Target, a DUF3224 domain-containing protein from a Chloroflexota bacterium: MTTRATGSFEIDTWDPETIIEADGWQLGRVRLTKRFQGDLEASGVVEMLSAVIDGTPTAYVAIERIEGRLAGKEGALLVQHAAPSGNVPIRLSIVAGSGRRAWAGISGEFSIDVAPDGSHSYTIDYTLADSNIGEA

Starting binder, a nanobody numbered sequentially along its chain: QVQLVESGGGLVQPRGSLRLSCAASGFTSGIYRPSWYRQAPGKEREMVSTIKLDVAYVNYSDSVKGRFTISRDNAKNTVYLHMNSLKPEDTAVYYCNARYKGESPWGQGTQVTVSS

Predicted starting complex, target first:
């Protein structure tokens, strides 16, 4: 049974580091932090590898750790990010087997939308068993 | 104090080119949403181009697509707007804007004038 969670997030910090700058490429590592509100009340830490081509950000991949409450249940999980070039929609997937505590066994997909005012919204379509808390 | 400073504006002939720069200082975290806006006399400020670093996406208004290119130098914390095939309707004050810790600071602007 798929459940939908929605809300907003802000990026609190954006900490880039250049790995390689050559041939018009900037290969970088970015650590960023997020704060989620709404059905997901959580924090996120993202480890990103980015490609900027001739000054234009073109692609990135990342792993994000999210920890907090989802629909009132505490847990943690990992999200995989892939942003191919050419404005192809960003893929955001829950990493299989990564759910912890009340989110054990969670699977699903994220999506992100950015409003004209710069605010971010998210949608999570996920499946989760109801009875994970308290099992030994 | 966080500060954005635009430069590179000036007078240019139609079909000419110009490069604007936006230098950022005083930020304790990197800028992840650098943008260029413009405002012609008597008109509303409008988006020209935005780099969405957090989703690796670049947006352009329809009026500038194919003529303007936004770019960023990560190491220098500087954003550029490369303007080609300039038209009289591109005459405006050009502003740099960025997203920073949930706020959107603005620069003071640089004038671009395309003679008719």
């Amino acid at each position: 049974m798929t459940t939908r969670a929605t809300g907003s997030f802000e990026i609190d910090t954006w900490d880039p580091e250049t790995i390689i700058e050559a041939d018009g490429w900037q290969l970088g590592r970015v650590r960023l932090t997020k704060r989620f509100q709404g059905d997901l009340e959580a924090s996120g830490v993202v480890e990103m590898l980015s490609a900027v081509i001739d000054g234009t950000p073109t692609a990135y991949v990342a792993i994000e750790r999210i920890e907090g409450r989802l629909a009132g249940k505490e847990g943690a999980l990992l999200v995989q990010h892939a942003a191919p070039s050419g404005n192809v929609p960003i893929r955001l997937s829950i990493v299989a087997g990564s759910g912890r505590r009340a989110w054990a066994g969670i699977s699903g997909e994220f999506s992100i939308d950015v409003a004209p005012d710069g605010s971010h919204s998210y949608t999570i379509d996920y499946t989760l068993a109801d009875s994970n808390i308290g099992e030994a | 104090q966080v500060q954005l400073v635009e430069s590179g504006g000036g007078l240019v002939q139609p079909r000419g080119s110009l490069r604007l720069s936006c230098a950022a200082s005083g930020f304790t975290s990197g800028i992840y949403r650098p943008s260029w806006y413009r405002q012609a006399p008597g008109k509303e400020r409008e988006m020209v181009s935005t780099i969405k670093l957090d989703v690796a996406y670049v947006n352009y208004s329809d009026s500038v697509k194919g003529r303007f290119t936004i770019s960023r130098d990560n190491a220098k914390n500087t954003v550029y707007l490369h303007m080609n095939s300039l038209k009289p309707e591109d005459t405006a004050v050009y502003y740099c804007n960025a997203r920073y810790k949930g706020e959107s600071p603005w620069g003071q602007g640089t004038q671009v004038t395309v003679s008719s």

The site lies mostly on the target's strands. The binder's CDR1 hydrogen-bonds to target Trp14, Gly118 and His120, while CDR2 rests against Ile11, Trp14, Pro57, Ala59, Tyr60 and Ile90. In CDR3, binder Arg99 forms a salt bridge with target Glu10. Every structure and every effect on binding described here comes from computation, not experiment.

## Step 1

If I31S, I51Y and G102N go into the binder, is the complex predicted to be more or less stable?

Result: Less stable. Binder Ile31 and Gly102 only graze the target, while Ile51 rests on target Pro57, where tyrosine may be too bulky. The variant cannot be placed reliably, so the cause is uncertain. The starting design remains the current lead.

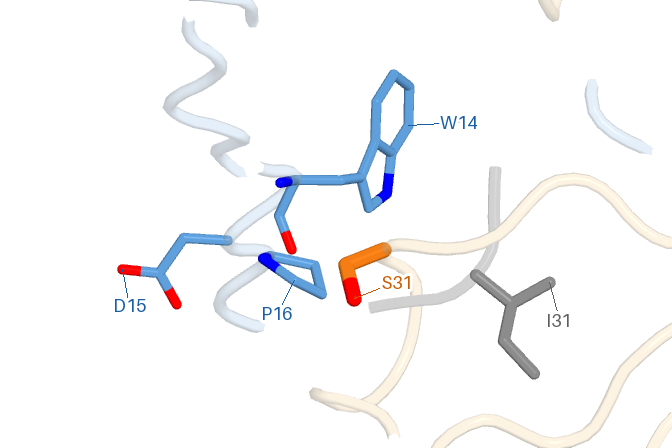
I31S, overlaid on the earlier pose near target Trp14, Asp15 and Pro16, with the old side chain gray, the new one orange and target residues blue. In every panel, a dashed line is a polar contact in that particular model; a bond that most other predictions lack is treated as absent in the text.

## Step 2

Could D54Y give the binder a tighter predicted hold on the target?

Result: No, the hold stays similar. Binder Asp54 touches target Ile11 and Trp14 and hydrogen-bonds to His120. Tyrosine keeps Trp14, reaches Leu32, Met48, Tyr60 and His81, and bonds to Lys34 instead. Binder Leu53 loses target Pro57, so gains and losses may cancel. The mutation is set aside.

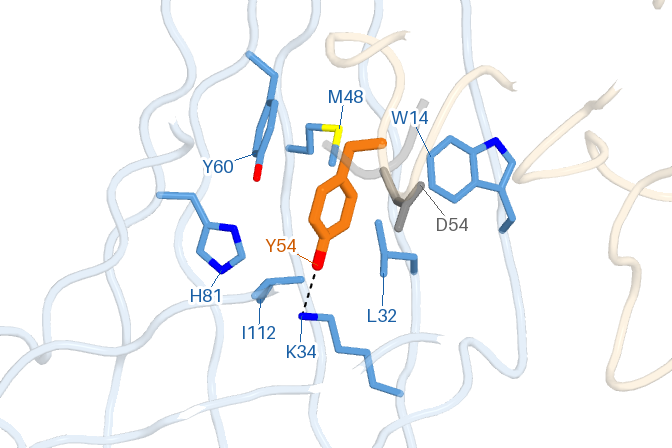
D54Y among target Trp14, Leu32, Lys34, Met48 and Tyr60.

## Step 3

How does R33K alter the binder's predicted recognition of the target?

Result: Recognition worsens, and the model finds no dependable arrangement. Binder Arg33 hydrogen-bonds to target His120 and the Gly118 backbone. Lysine keeps the charge but lacks the broad guanidinium group, suggesting that reach and bonding geometry matter here. Arg33 stays.

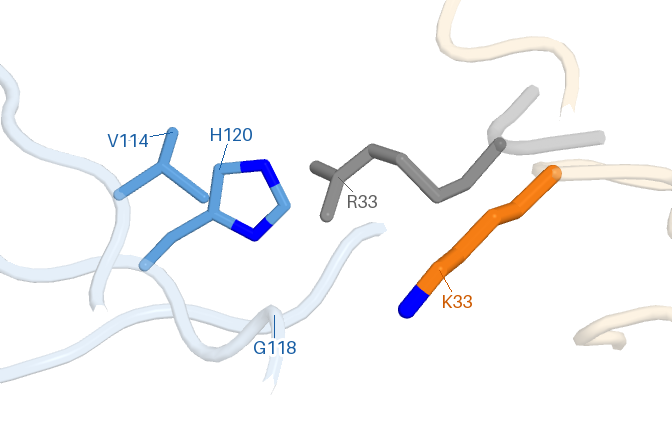
R33K near target Val114, Gly118 and His120.

## Step 4

Are G30L, I51V and D54R together predicted to strengthen or weaken binding?

Result: Predicted to weaken it greatly, leaving the binding geometry unresolved. Binder Gly30 makes a backbone hydrogen bond with target Trp14, which leucine might disturb. Valine shortens the side chain against target Pro57, and arginine brings a long, charged group to largely nonpolar surroundings. Any could contribute, and none is kept.

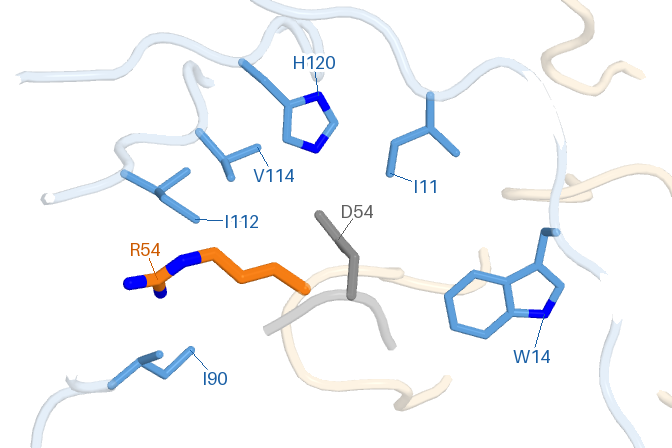
D54R near target Ile11, Trp14, Ile112 and His120.

## Step 5

Do I31Y, Y32K, L53Y and D54W make this a better binder in the model?

Result: No, a far worse one, with no trustworthy placement. Binder Tyr32, Leu53 and Asp54 all lie against target Trp14, and Ile31 brushes it. Removing the ring at 32 while adding large rings at the other positions plausibly spoils that fit. The current lead stands.

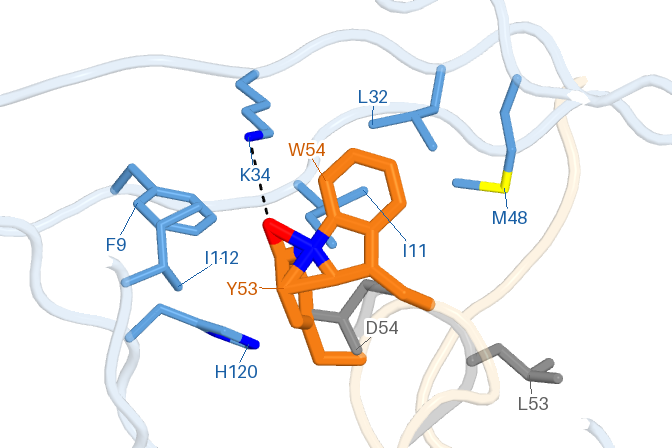
D54W and L53Y near target Phe9, Ile11, Leu32 and Lys34.

## Step 6

With D54Y, V55I, Y57R and V58I, is the complex predicted to be more or less stable?

Result: More stable, and this becomes the current lead. The binder shifts, and its Tyr54 nestles among target Ile11, Trp14, Leu32, Met48, Tyr60, His81 and Ile112, hydrogen-bonding to Lys34. Binder Ile55 trades target Ile90 for Trp14, Ser50, Pro57 and Tyr60. Binder Arg57 bonds to the target backbone at Pro84 and Val88, where tyrosine made little contact, while Ile58 only skims the surface. Since D54Y alone changes little, the gain appears to need at least one companion mutation.

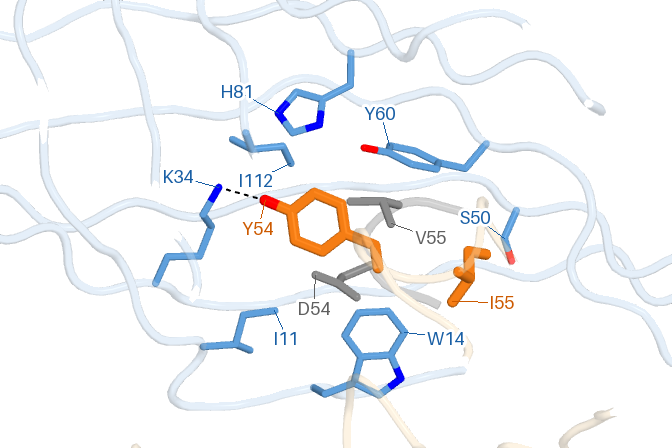
D54Y and V55I with target Trp14, Lys34, Ser50 and Tyr60.

## Step 7

Could Y32H, R33Y and Y54L tighten the predicted hold?

Result: No, the hold is looser. Binder His32 loses tyrosine's contact with target His120 and its bond to the Ile11 backbone. Binder Leu54 gives up target Leu32, Met48, His81 and the Lys34 bond. New hydrogen bonds, including one from binder Tyr33 to target His120, apparently fail to compensate. All three are dropped.

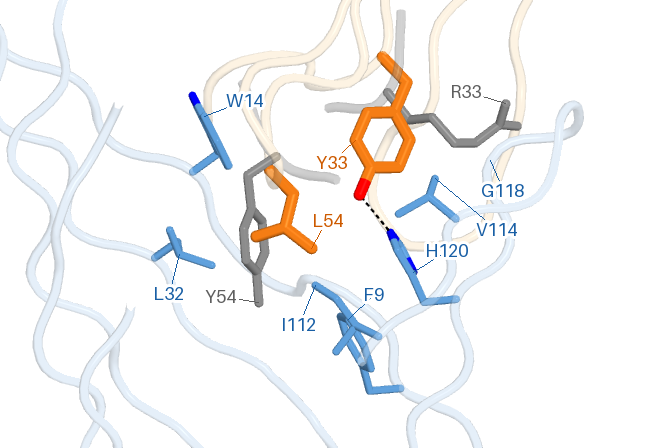
Y54L and R33Y near target Phe9, Trp14, Gly118 and His120.

## Step 8

How do G30F, Y32W and Y54M alter predicted recognition?

Result: Recognition worsens sharply, and no credible complex emerges. The binder gains bulk at 30 and 32, both beside target Trp14, while methionine at 54 lacks the hydroxyl that bonds to target Lys34. Crowding or the missing bond could be responsible. The current lead is unchanged.

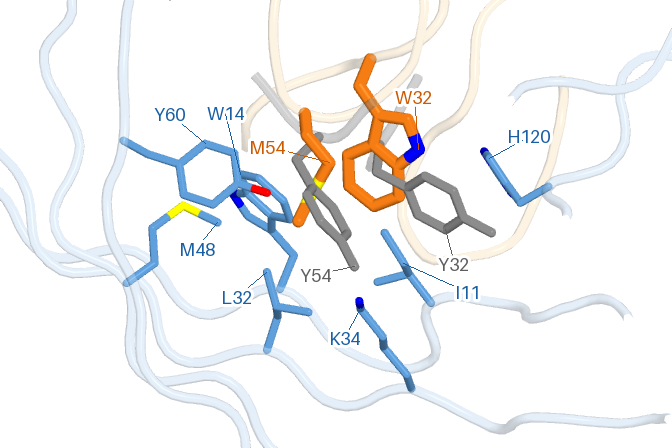
Y54M and Y32W near target Ile11, Trp14, Lys34 and His120.

## Step 9

Is the variant with I31G, Y32R, R33Y and I58V predicted to strengthen or weaken binding?

Result: Predicted to weaken it severely, with its position on the target uncertain. Binder Ile31 and Ile58 make only glancing contacts. Suspicion therefore falls more on losing Tyr32's ring against target Ile11 and Trp14, or Arg33 beside target Val114 and Gly118. Nothing carries forward.

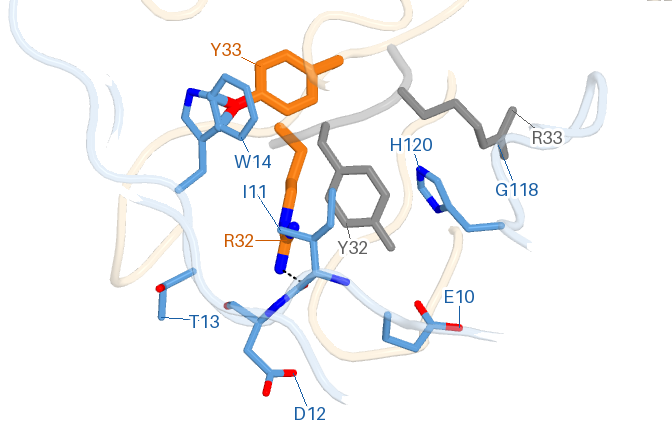
Y32R and R33Y near target Ile11, Trp14, Gly118 and His120.

## Step 10

Does I31V make this a better binder in the model?

Result: No, it is about the same. Either side chain merely brushes target Trp14, so removing one carbon probably costs little. A new hydrogen bond from binder Asp73 to target Gln26 brings no clear benefit, and the current lead stays.

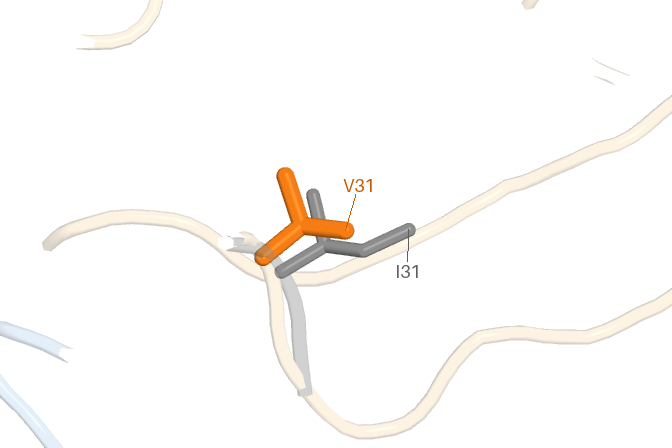
I31V, with no target residue close enough to be drawn.

## Step 11

If I31V, K52H and Y100K go in, is the complex predicted to be more or less stable?

Result: More stable, and all three enter the current lead. Binder His52 keeps lysine's contact with target Val114 and adds a hydrogen bond to His120. The binder shifts, returning its Leu53 to target Trp14 and Pro57, though its Tyr32 loses a bond to the target backbone. Binder Val31 remains marginal and position 100 has no lasting contact, making His52 a plausible but unproven source of the gain.

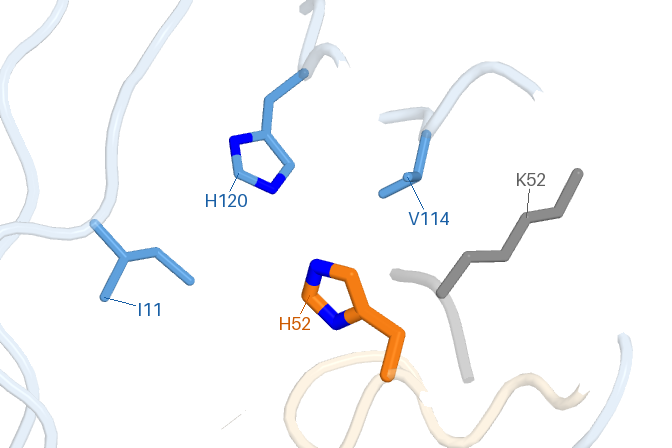
K52H with target Ile11, Val114 and His120.

## Step 12

Could G30L, I55W, A56I and R57G tighten the predicted hold?

Result: No, the hold is far looser, and the model cannot settle on a fit. Glycine at 57 removes the binder's salt bridge to target Asp113. Tryptophan at 55 may crowd target Ile90 and Val114, isoleucine adds bulk beside Pro57, and binder Gly30 is again replaced. The effects cannot be separated, and the set is discarded.

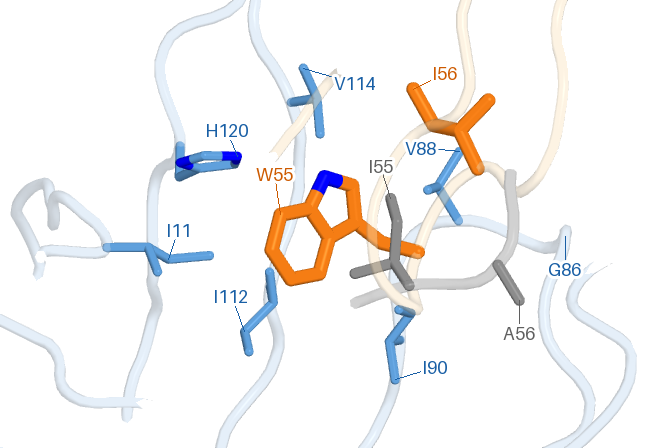
I55W and A56I near target Val88, Ile90, Ile112 and Val114.

## Step 13

How do V31L, R57K and R99H alter predicted recognition?

Result: Recognition worsens. Binder Lys57 still touches target Val88 but lacks arginine's salt bridge to Asp113 and bond to the Val114 backbone. Positions 31 and 99 offer little contact before or after. Binder Gly30 and Arg33 also lose their hydrogen bonds to the target backbone, so the damage may be spread across both loops. The current lead remains.

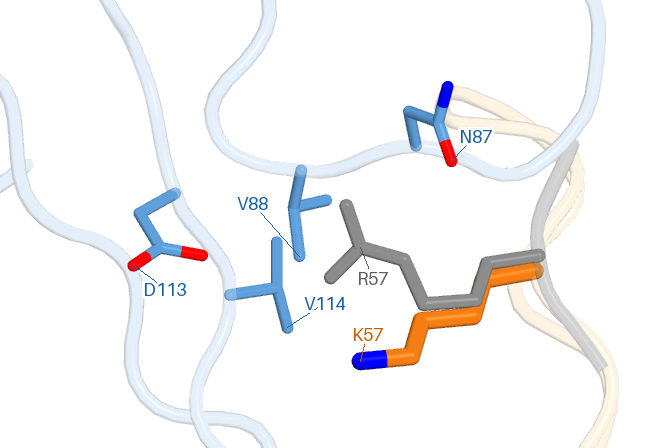
R57K near target Val88, Asp113 and Val114.

## Step 14

Is the A56I variant predicted to strengthen or weaken binding?

Result: Predicted to strengthen it, and it becomes the current lead. Binder Ala56 touches target Pro57 and Thr58, and isoleucine extends that contact to Ala59 and Tyr60. The larger nonpolar side chain probably fills spare room along this strand. Its benefit alone suggests that the other mutations drive the loss in step 12.

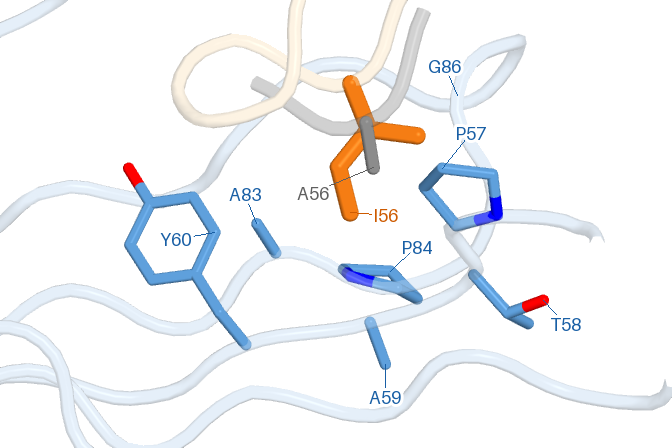
A56I against target Pro57, Thr58, Ala59 and Tyr60.

## Step 15

Do Y32L, R33N, R57K and K101F make this a better binder in the model?

Result: No, a much worse one. Binder Leu32 loses target His120, Asn33 loses the bond to the Gly118 backbone, and His52 no longer bonds to His120. Binder Phe101 gains contact with target Asp12. Here Lys57 preserves arginine's interactions, including the salt bridge, so the losses around target His120 are the likelier explanation. None is retained.

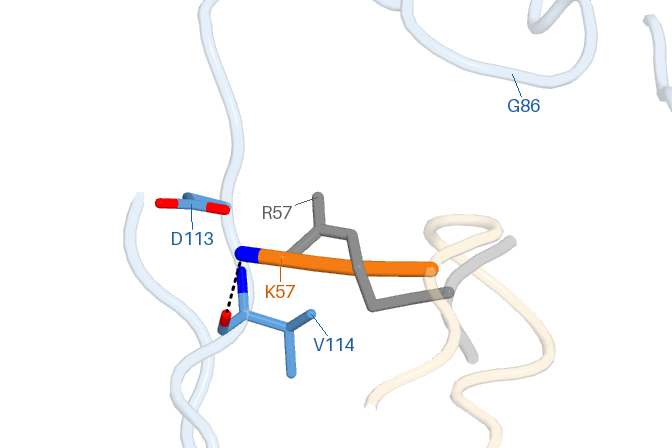
R57K near target Gly86, Asp113 and Val114.

## Step 16

With R33L, Y54L and R57Y, is the complex predicted to be more or less stable?

Result: Much less stable, with no convincing bound arrangement. The replaced binder side chains bond to target Gly118, Lys34 and Asp113, respectively. Leucine side chains cannot hydrogen-bond and tyrosine cannot supply a positive charge, which may together explain the loss. The current lead is kept.

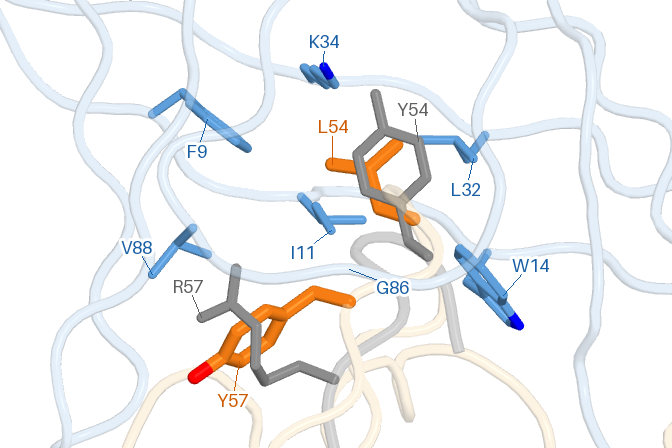
Y54L and R57Y near target Trp14, Lys34, Gly86 and Val88.

## What the target wants

The best design comes from step 14 and carries I31V, K52H, D54Y, V55I, A56I, Y57R, V58I and Y100K. It has a confidently modelled interface and is predicted to bind far better than the start.

Its sequence: QVQLVESGGGLVQPRGSLRLSCAASGFTSGVYRPSWYRQAPGKEREMVSTIHLYIIRINYSDSVKGRFTISRDNAKNTVYLHMNSLKPEDTAVYYCNARKKGESPWGQGTQVTVSS

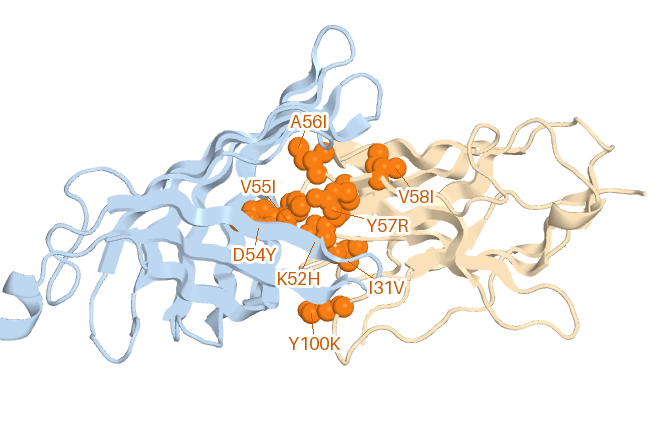
The final complex, with the target pale blue, the binder pale orange and side chains that differ from the start as orange spheres.

The predictions favor an interface carried mainly by CDR2. Binder Tyr54 sets a ring in the largely nonpolar patch around target Trp14 and bonds to Lys34, though it brings no gain alone. Nonpolar side chains suit binder positions 53, 55 and 56, facing target Trp14, Ile90 and Pro57 through Tyr60, with isoleucine at 56 the best-isolated improvement. Alongside these, the models favor a hydrogen-bonding histidine at 52 for target His120 and a positively charged arginine at 57 for Asp113.

In CDR1, the predictions favor keeping Gly30 for its backbone bond to target Trp14, Tyr32 against Ile11 and Trp14, and Arg33 for the Gly118 backbone. Binder position 31 accepts isoleucine or valine, and CDR3 makes little contact. The changes to avoid are lysine in place of Arg33 and, on evidence from combined mutations only, bulk at 30, replacing Tyr32 or Tyr54, and removing the charge at 57.